# Reading a Nanobody Interface, Mutation by Mutation

The surface in question was a patch of strands and loops on a plastocyanin-like domain-containing protein. Its middle was greasy, built from the target's F49, L62, I64, L72 and L74, with W46 and P63 close by. Polar groups bordered it: E70, T73, S75, and the loop residues S59 and T60.

The sequence modelled, possibly one domain of a larger protein, was the target: MSMRAFSPSNSTKNIVVSAASQRVNVVNRNSPVTVRIVNNGIATVWLNFGDATVTASLSTSLPIGPGVHEVLTLSPGQDGNLYIAAIAAAATGTIYFTPGEGL

The binder was a nanobody, a single antibody domain that reaches its target mainly through three loops, CDR1 to CDR3. The starting binder was: QVQLQESGGGLVQAGGSLRLSCAGSGRTFDNFADAWFRQAPGKEREFVSSIFLRSGTTVYRDSVKGRFTIARDNAANAVYLQMNSLKPEDTAVYYCAAFDFSRVAKYWGQGTQVTVSS

Modelled complex:
């Protein structure tokens, strides 16, 4: 069976975004993982990706605009964990991360 | 292995236009985003614009929205920033950055000076 569309494989994780960098463990896998990212808030959210120490910064991280969806392939760290960190200029809504396959 | 080279900066009068270019090697258009950041003397580096290369999604700093346009040229392996209606507060060193999401890696160019006079 050949599938091209995004297919979720694990629970959706989220961050309630604020002016302080926060992070969440999105998935533990020994191989690259596709993650669907959805900013359901009204303000821009800046993201960074990495291990359990990752932080996000308005001066170095990449923004996801309000209502924007992105699907990215990310590599977990050496222990298999993938963390995503998020920050905004002020408290805003929630950004969601769904591990999966596809695209 | 990703190497970035900015060009197109210079001196321009307020209201004028410049086009910055960022030529890269070692990057692909799968799981990359390119961005422009800028830094004025005595200030922190700030985000200007970004483009996700596969999806084409763009983001702009509010103060440049409607005046600046980010675009890519896949054949030239380059990203551009068209800057119109320039203001003295746009004066800064502009840095190209490339983000490789699959390797969780970030690359920076050396910067190009943009100076906008009254």
């Amino acid at each position: 069976m050949s599938m091209r569309a995004f297919s979720p494989s694990n629970s959706t994780k989220n961050i309630v975004v604020s002016a302080a960098s926060q992070r969440v463990n999105v998935v533990n896998r020994n191989s690259p993982v596709t993650v669907r990212i959805v900013n359901n808030g009204i303000a821009t959210v800046w993201l960074n990706f990495g291990d359990a120490t990752v932080t996000a910064s308005l001066s170095t991280s990449l923004p996801i605009g309000p209502g924007v969806h992105e699907v990215l392939t990310l590599s977990p760290g050496q222990d298999g964990n993938l963390y995503i960190a998020a920050i905004a200029a002020a408290a805003t809504g929630t950004i969601y991360f769904t591990p999966g396959e596809g695209l | 292995q990703v190497q970035l080279q900015e060009s197109g900066g210079g001196l321009v009068q307020a209201g004028g236009s410049l086009r910055l270019s960022c030529a890269g090697s070692g990057r692909t258009f799968d799981n990359f985003a390119d961005a422009w950041f800028r830094q004025a003397p005595g200030k922190e580096r700030e985000f200007v614009s970004s483009i996700f290369l596969r999806s084409g999604t763009t983001v702009y700093r509010d103060s440049v929205k409607g005046r600046f346009t980010i675009a890519r040229d896949n054949a030239a392996n380059a990203v551009y920033l068209q800057m119109n209606s320039l203001k003295p507060e746009d004066t800064a060193v502009y840095y190209c950055a490339a983000f490789d999401f699959s390797r969780v890696a970030k690359y920076w160019g050396q910067g190009t000076q943009v100076t906008v006079s009254s």

Both chains are numbered sequentially from their first residue, not by an antibody scheme. Every structure and every verdict on binding here was computed; none was measured in a laboratory.

In the starting model, the binder's F52 and F101 covered much of the greasy middle, while F99 sat on L62. Around them, the side chains of N31, R54 and K106 hydrogen-bonded to the target's backbone at T73, V71 and T60. S55 and T57 bonded to E70, and the backbone of S102 paired with T73 and S75. From the framework, R45 held the backbone of S59, F37 lay on S59 and T60, and F47 covered W46 and P63.

Each mutant was built on the running best, which changed only when a mutant was predicted to beat it.

## 1. V104→I

Given V104→I in CDR3, the model expected improved binding, and the mutant became the running best. V104 had rested on the target's F49, and I104 did the same. Isoleucine is the larger greasy side chain, so a fuller fit against that aromatic ring was a reasonable inference. A33 of the binder also gained contact with L62.

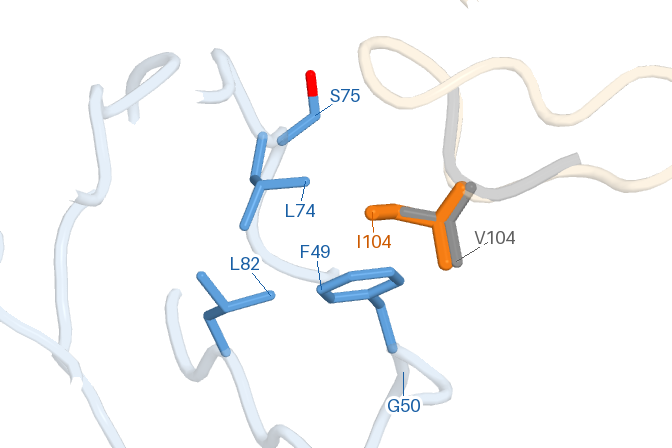
V104→I in close-up, with the old side chain gray, the new one orange, and the target's F49, G50, L74, S75 and L82 blue. These views use one predicted model apiece and draw its polar contacts as dashes; the text follows the consensus of the predictions, so the two can differ.

## 2. F32→W/R54→S/F101→L

Flagging F32→W/R54→S/F101→L: probably much looser than the running best, which stayed in place. Position 32, in CDR1, had no steady target contact before or after. In CDR2, S54 lost the hydrogen bond that R54 had made to the backbone of V71. In CDR3, F101 had covered F49, L62, L72 and L74, whereas L101 kept only L72. Losing that aromatic coverage probably hurt, though the three mutations were never separated.

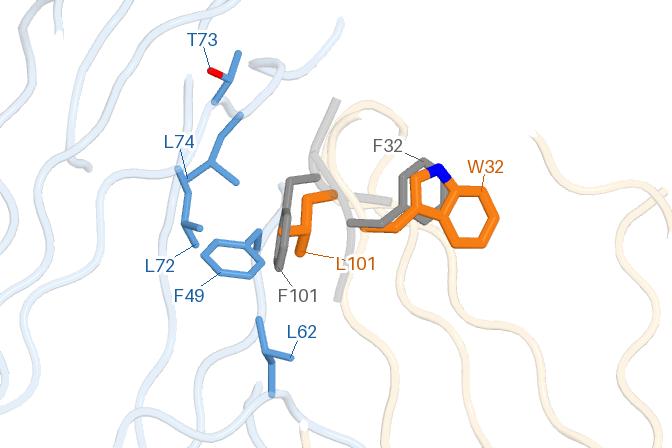
F101→L and F32→W, shown with the target's F49, L62, L72, T73 and L74.

## 3. S102→L

Following S102→L in CDR3, the target was predicted to be bound far worse than by the running best, so the mutation was dropped. L102 found a greasy neighbor in the target's P32, but the backbone hydrogen bond from position 102 to S75 disappeared. Elsewhere N31 let go of T73. The likely reading is that one new greasy contact did not repay the polar ones lost.

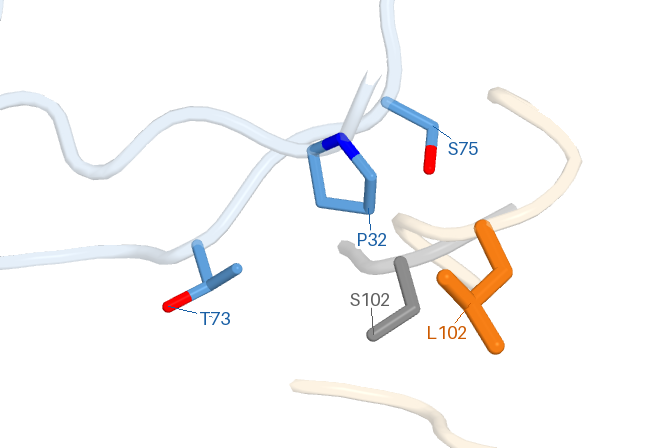
S102→L, shown with the target's P32, T73 and S75.

## 4. T57→S/I104→S/K106→R

Given T57→S/I104→S/K106→R, the model expected diminished binding, and the running best was unchanged. Two of the three positions held their ground: S57 in CDR2 kept the bond to E70, and R106 in CDR3 kept the one to the backbone of T60 while also lying against that residue. The visible loss was at 104, where I104 had packed against F49 and S104 scarcely met it. A small polar side chain suits an aromatic neighbor poorly, which may explain the result, but the mutations came as a set.

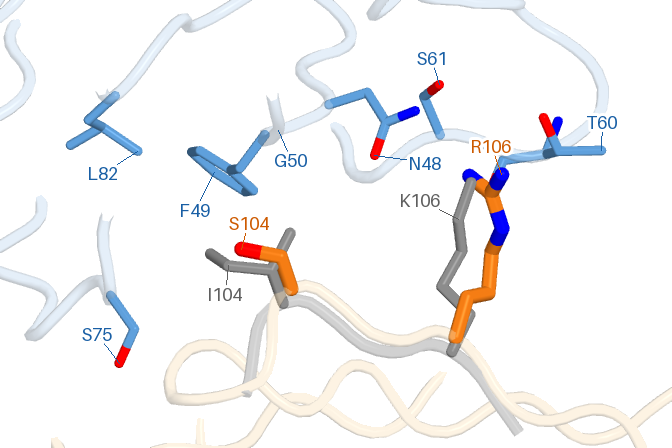
K106→R and I104→S, shown with the target's N48, F49, G50, T60, S61, S75 and L82.

## 5. F99→M

Flagging F99→M in CDR3: probably far looser than the running best, which carried on. F99 had sat against the target's S61 and L62. With M99, the model could not settle on a trustworthy placement of the binder, so there were no new contacts to interpret. Methionine is greasy too, but it lacks the aromatic ring, and that may be what mattered.

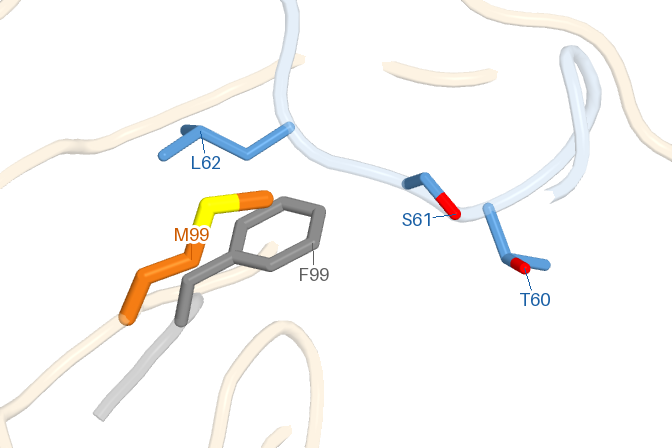
F99→M, shown with the target's T60, S61 and L62.

## 6. S55→R

Following S55→R in CDR2, the target was predicted to be bound much worse than by the running best, and the mutation was not kept. On paper, a positive arginine should suit the negative E70. In the model, though, R55 only grazed H69, E70 and V71, and the hydrogen bond from S55 to E70 was gone. N31 also lost its hold on T73. The promising charge match was simply not formed.

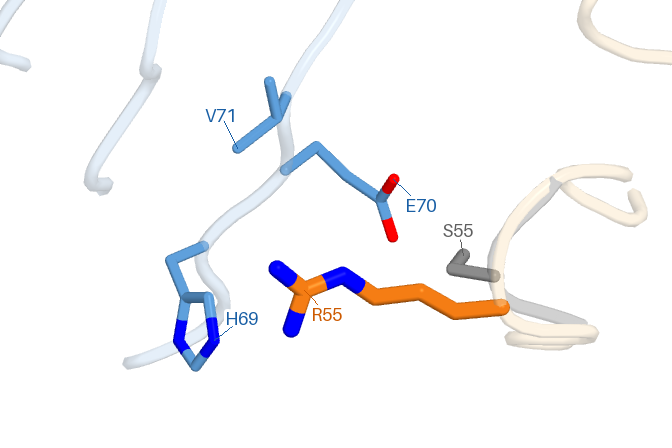
S55→R, shown with the target's H69, E70 and V71.

## 7. S55→R/S102→L/K106→Q

Given S55→R/S102→L/K106→Q, the model expected improved binding, and this mutant became the running best. Two of these mutations had each looked poor alone. Here R55 formed a salt bridge with E70 and hydrogen bonds to H69, both side chain and backbone. L102 lay on P32 while its own backbone still bonded to T73 and S75. Q106 kept the bond to the backbone of T60. Opposite charges meeting at E70 probably helped, but the gain belongs to the combination.

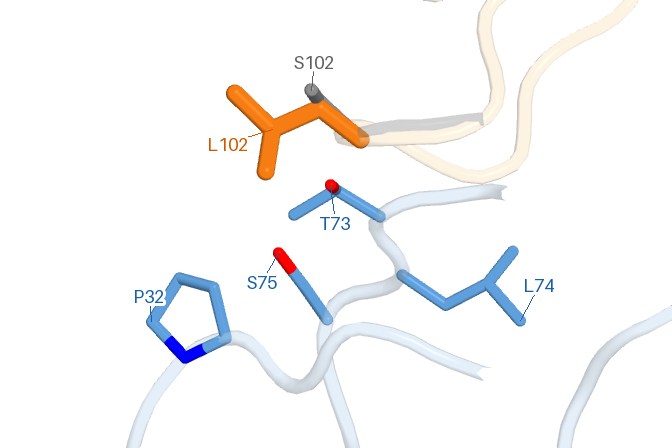
S102→L, shown with the target's P32, T73, L74 and S75.

## 8. R54→N/R55→H

Flagging R54→N/R55→H, neighbors in CDR2: probably far looser than the running best, which remained. R54 had bonded to the backbone of V71 and to T73; N54 merely brushed V71. R55 had held H69 and E70, and H55 kept just a hydrogen bond to E70. Both replacements are shorter than arginine, so reduced reach is a fair inference, with no way to divide the blame.

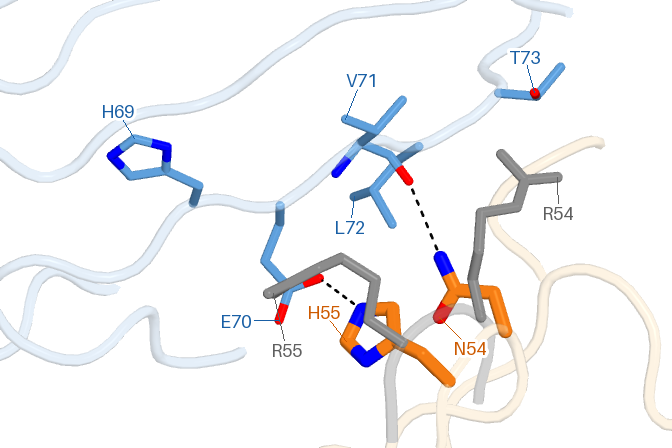
R55→H and R54→N, shown with the target's H69, E70, V71, L72 and T73.

## 9. T57→S/I104→N/Q106→R

Following T57→S/I104→N/Q106→R, the target was predicted to be bound worse than by the running best, so nothing was carried forward. The contacts looked respectable. S57 still bonded to E70, N104 touched F49 and bonded to its backbone, and R106 bonded to N48 and T60. Against that, the backbone pairing between L102 and T73 was lost. Placing polar asparagine against the ring of F49 may have carried a cost, but the contacts do not settle the matter.

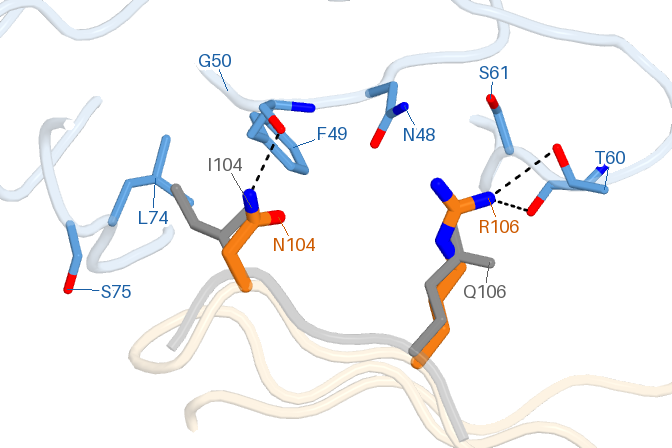
I104→N and Q106→R, shown with the target's N48, F49, G50, T60, S61, L74 and S75.

## 10. R55→Y/F101→L/I104→T

Given R55→Y/F101→L/I104→T, the model expected strongly diminished binding, and the running best stood. Y55 barely met E70 and had none of the salt bridge or hydrogen bonds of R55. L101 kept F49, L62 and L72 but lost L74, and T104 only skimmed F49. L102 again lost its backbone pairing with T73. Less greasy coverage in CDR3 probably contributed, alongside the losses at 55.

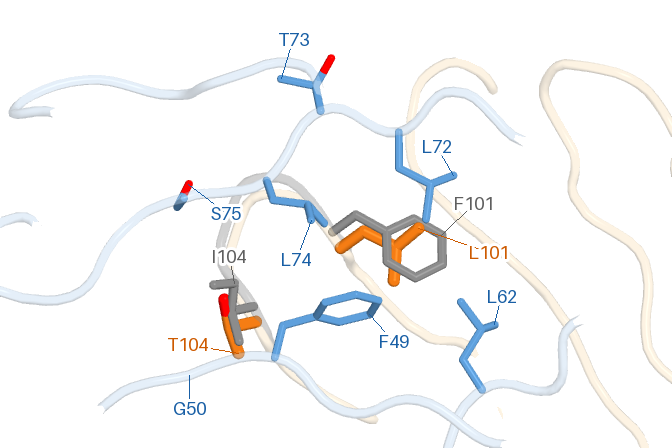
F101→L and I104→T, shown with the target's F49, G50, L62, L72, T73, L74 and S75.

## 11. S50→A/V59→P

Flagging S50→A/V59→P, both in CDR2: probably tighter than the running best, whose place this mutant took. The contacts offered little explanation. A50 was only loosely near L62, much as S50 had been, and P59 covered P63 just as V59 had. F52 even gave up its contact with L72. Removing a hydroxyl beside greasy target residues might have helped, but that is a tentative reading of a paired change.

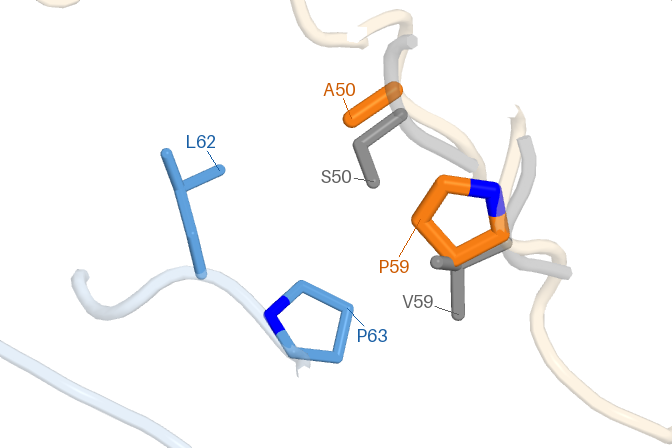
V59→P and S50→A, shown with the target's L62 and P63.

## 12. N31→H/P59→L

Following N31→H/P59→L, the target was predicted to be bound far worse than by the running best, which was retained. L59 still covered P63, so that contact was not the obvious problem. In CDR1, N31 had bonded to the backbone of T73, and H31 made no steady contact at all. L102 also lost its backbone pairing with T73 and S75. The lost polar contacts around T73 fit the prediction, though the two mutations were not tested apart.

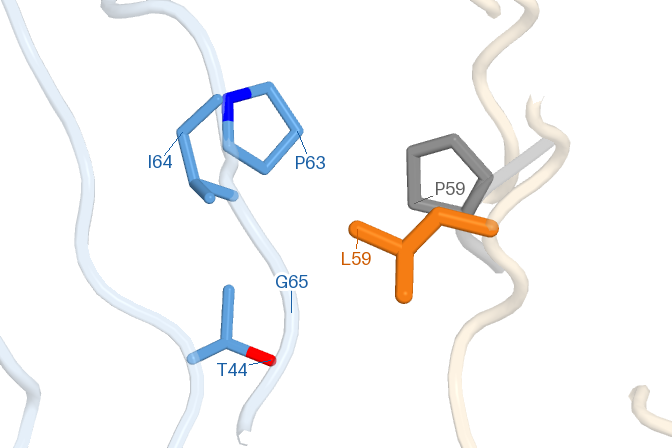
P59→L, shown with the target's T44, P63, I64 and G65.

## 13. F52→L

Given F52→L in CDR2, the model expected greatly diminished binding, and the mutation was discarded. F52 had packed against the target's L62, I64 and E70; L52 kept L62 and E70 but lost I64. Nearby, R54 lost T73 and L103, and R55 lost its bond to the side chain of H69. Leucine is greasy but smaller and not aromatic, so it probably filled this spot less well.

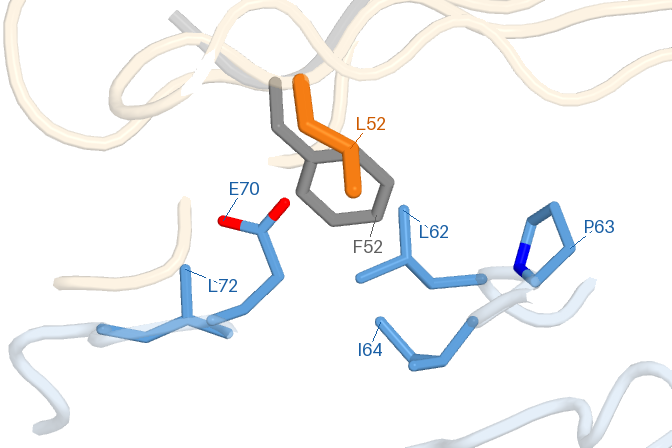
F52→L, shown with the target's L62, P63, I64, E70 and L72.

## 14. N31→S/R54→T

Flagging N31→S/R54→T: probably looser than the running best, which continued unchanged. S31 lost every steady contact with T73. R54 had bonded to T73 and the backbone of V71 and lain against V71 and L103; T54 made only faint contact with V71 and L103. Both new side chains are shorter, which plausibly cost them their reach, but their shares cannot be separated.

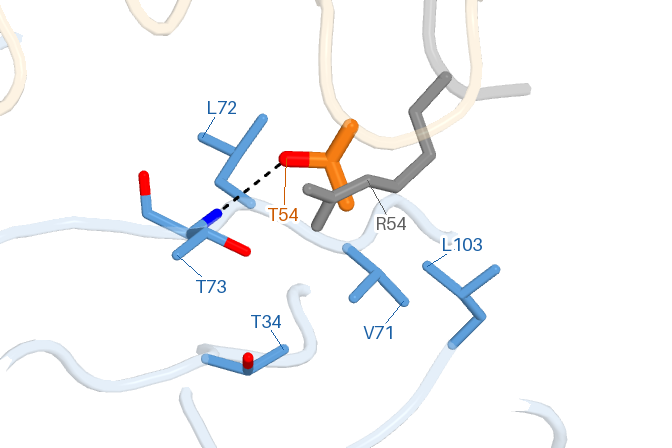
R54→T, shown with the target's T34, V71, L72, T73 and L103.

## 15. F52→G

Following F52→G, the target was predicted to be bound far worse than by the running best, so F52 stayed. Glycine has no side chain to offer, and G52 made no steady contact where F52 had covered L62, I64 and E70. The disturbance spread: N31 lost T73, and the side chain of R54 lost the backbone of V71, although the backbone of R54 picked up a bond to E70. An empty space in a greasy area is the likely cause.

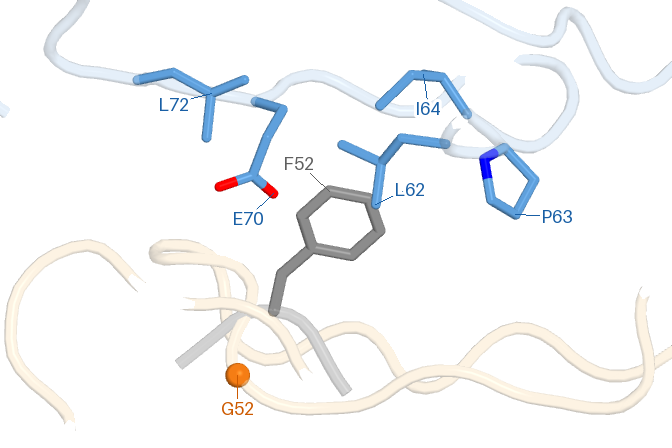
F52→G, shown with the target's L62, P63, I64, E70 and L72.

## 16. R55→F

Given R55→F, the model expected binding that was essentially unaltered, and the running best was kept. The chemistry, however, changed completely. R55 had used charge and hydrogen bonds on H69 and E70; F55 gave those up and lay across H69, E70, V71 and L103. Broad aromatic contact may have compensated for the missing salt bridge.

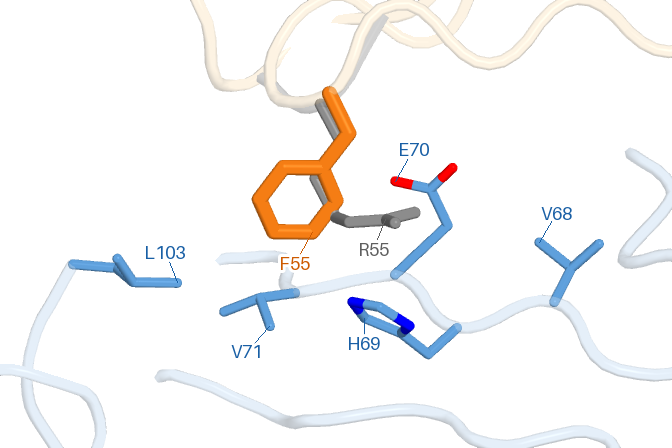
R55→F, shown with the target's V68, H69, E70, V71 and L103.

## 17. R54→T/I104→Y

Flagging R54→T/I104→Y: probably much looser than the running best, which held. Locally, things looked good. T54 bonded to E70 and to the backbone of V71, while Y104 covered F49, G50 and S75 and bonded to the backbone of S75. Yet L102 lost its backbone pairing with T73 and S75, and F47 lost W46. The bulk of tyrosine may have disturbed its surroundings, but the pair was not split.

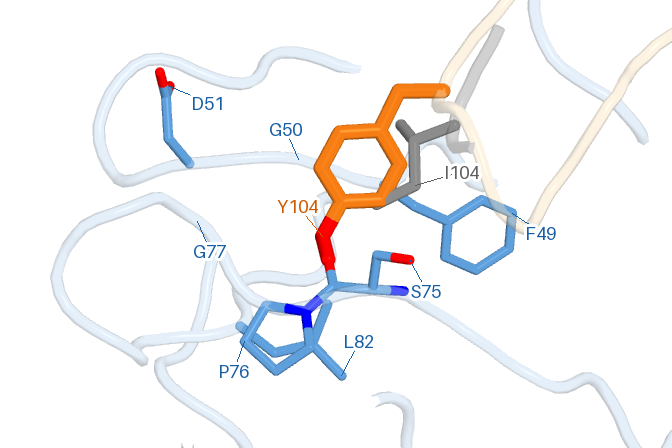
I104→Y, shown with the target's F49, G50, D51, S75, P76, G77 and L82.

## The design left standing

The overall best was the S50→A/V59→P mutant, which also carried V104→I and S55→R/S102→L/K106→Q from earlier rounds. It was predicted to bind far more tightly than the starting design: QVQLQESGGGLVQAGGSLRLSCAGSGRTFDNFADAWFRQAPGKEREFVSAIFLRRGTTPYRDSVKGRFTIARDNAANAVYLQMNSLKPEDTAVYYCAAFDFLRIAQYWGQGTQVTVSS

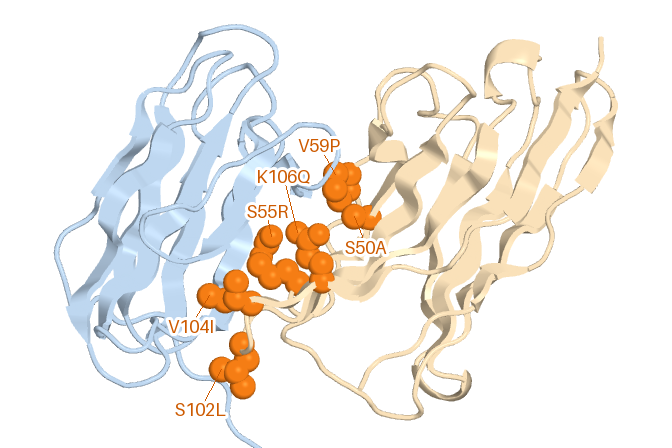
The whole final complex, with the target pale blue, the binder pale orange, and the side chains that differ from the start as orange spheres.

## What this target wants from a binder

The predictions favor aromatic rings over the greasy middle. F52 has the clearest support, since leucine and glycine each failed there alone. F99 did not tolerate methionine. F101 looks similar, although leucine was tried there only in company.

Position 104 favors a medium-sized greasy side chain against F49. Isoleucine beat valine on its own; serine, asparagine, threonine and tyrosine all appeared in losing combinations.

At the polar edge, the predictions favor keeping N31 near T73 and R54 near V71 and T73. Every replacement tried at either position lost, but always alongside another mutation. Position 55 accepts either arginine, which can pair with E70, or phenylalanine, which spreads over its neighbors. Arginine did poorly in the earlier background, so context matters.

The same caution covers L102, which failed alone but belonged to a winning set in which its backbone bonds to T73 and S75 were present. Lysine, glutamine and arginine at 106 all reached T60, so that contact alone does not rank them. P59 and A50 were favored only as a pair.

What to avoid, on these predictions, is trimming the central aromatics, putting small polar groups against F49, or judging a mutation only by its own new contacts. Several losing mutants gained a bond in one place while losing the pairing around T73 in another.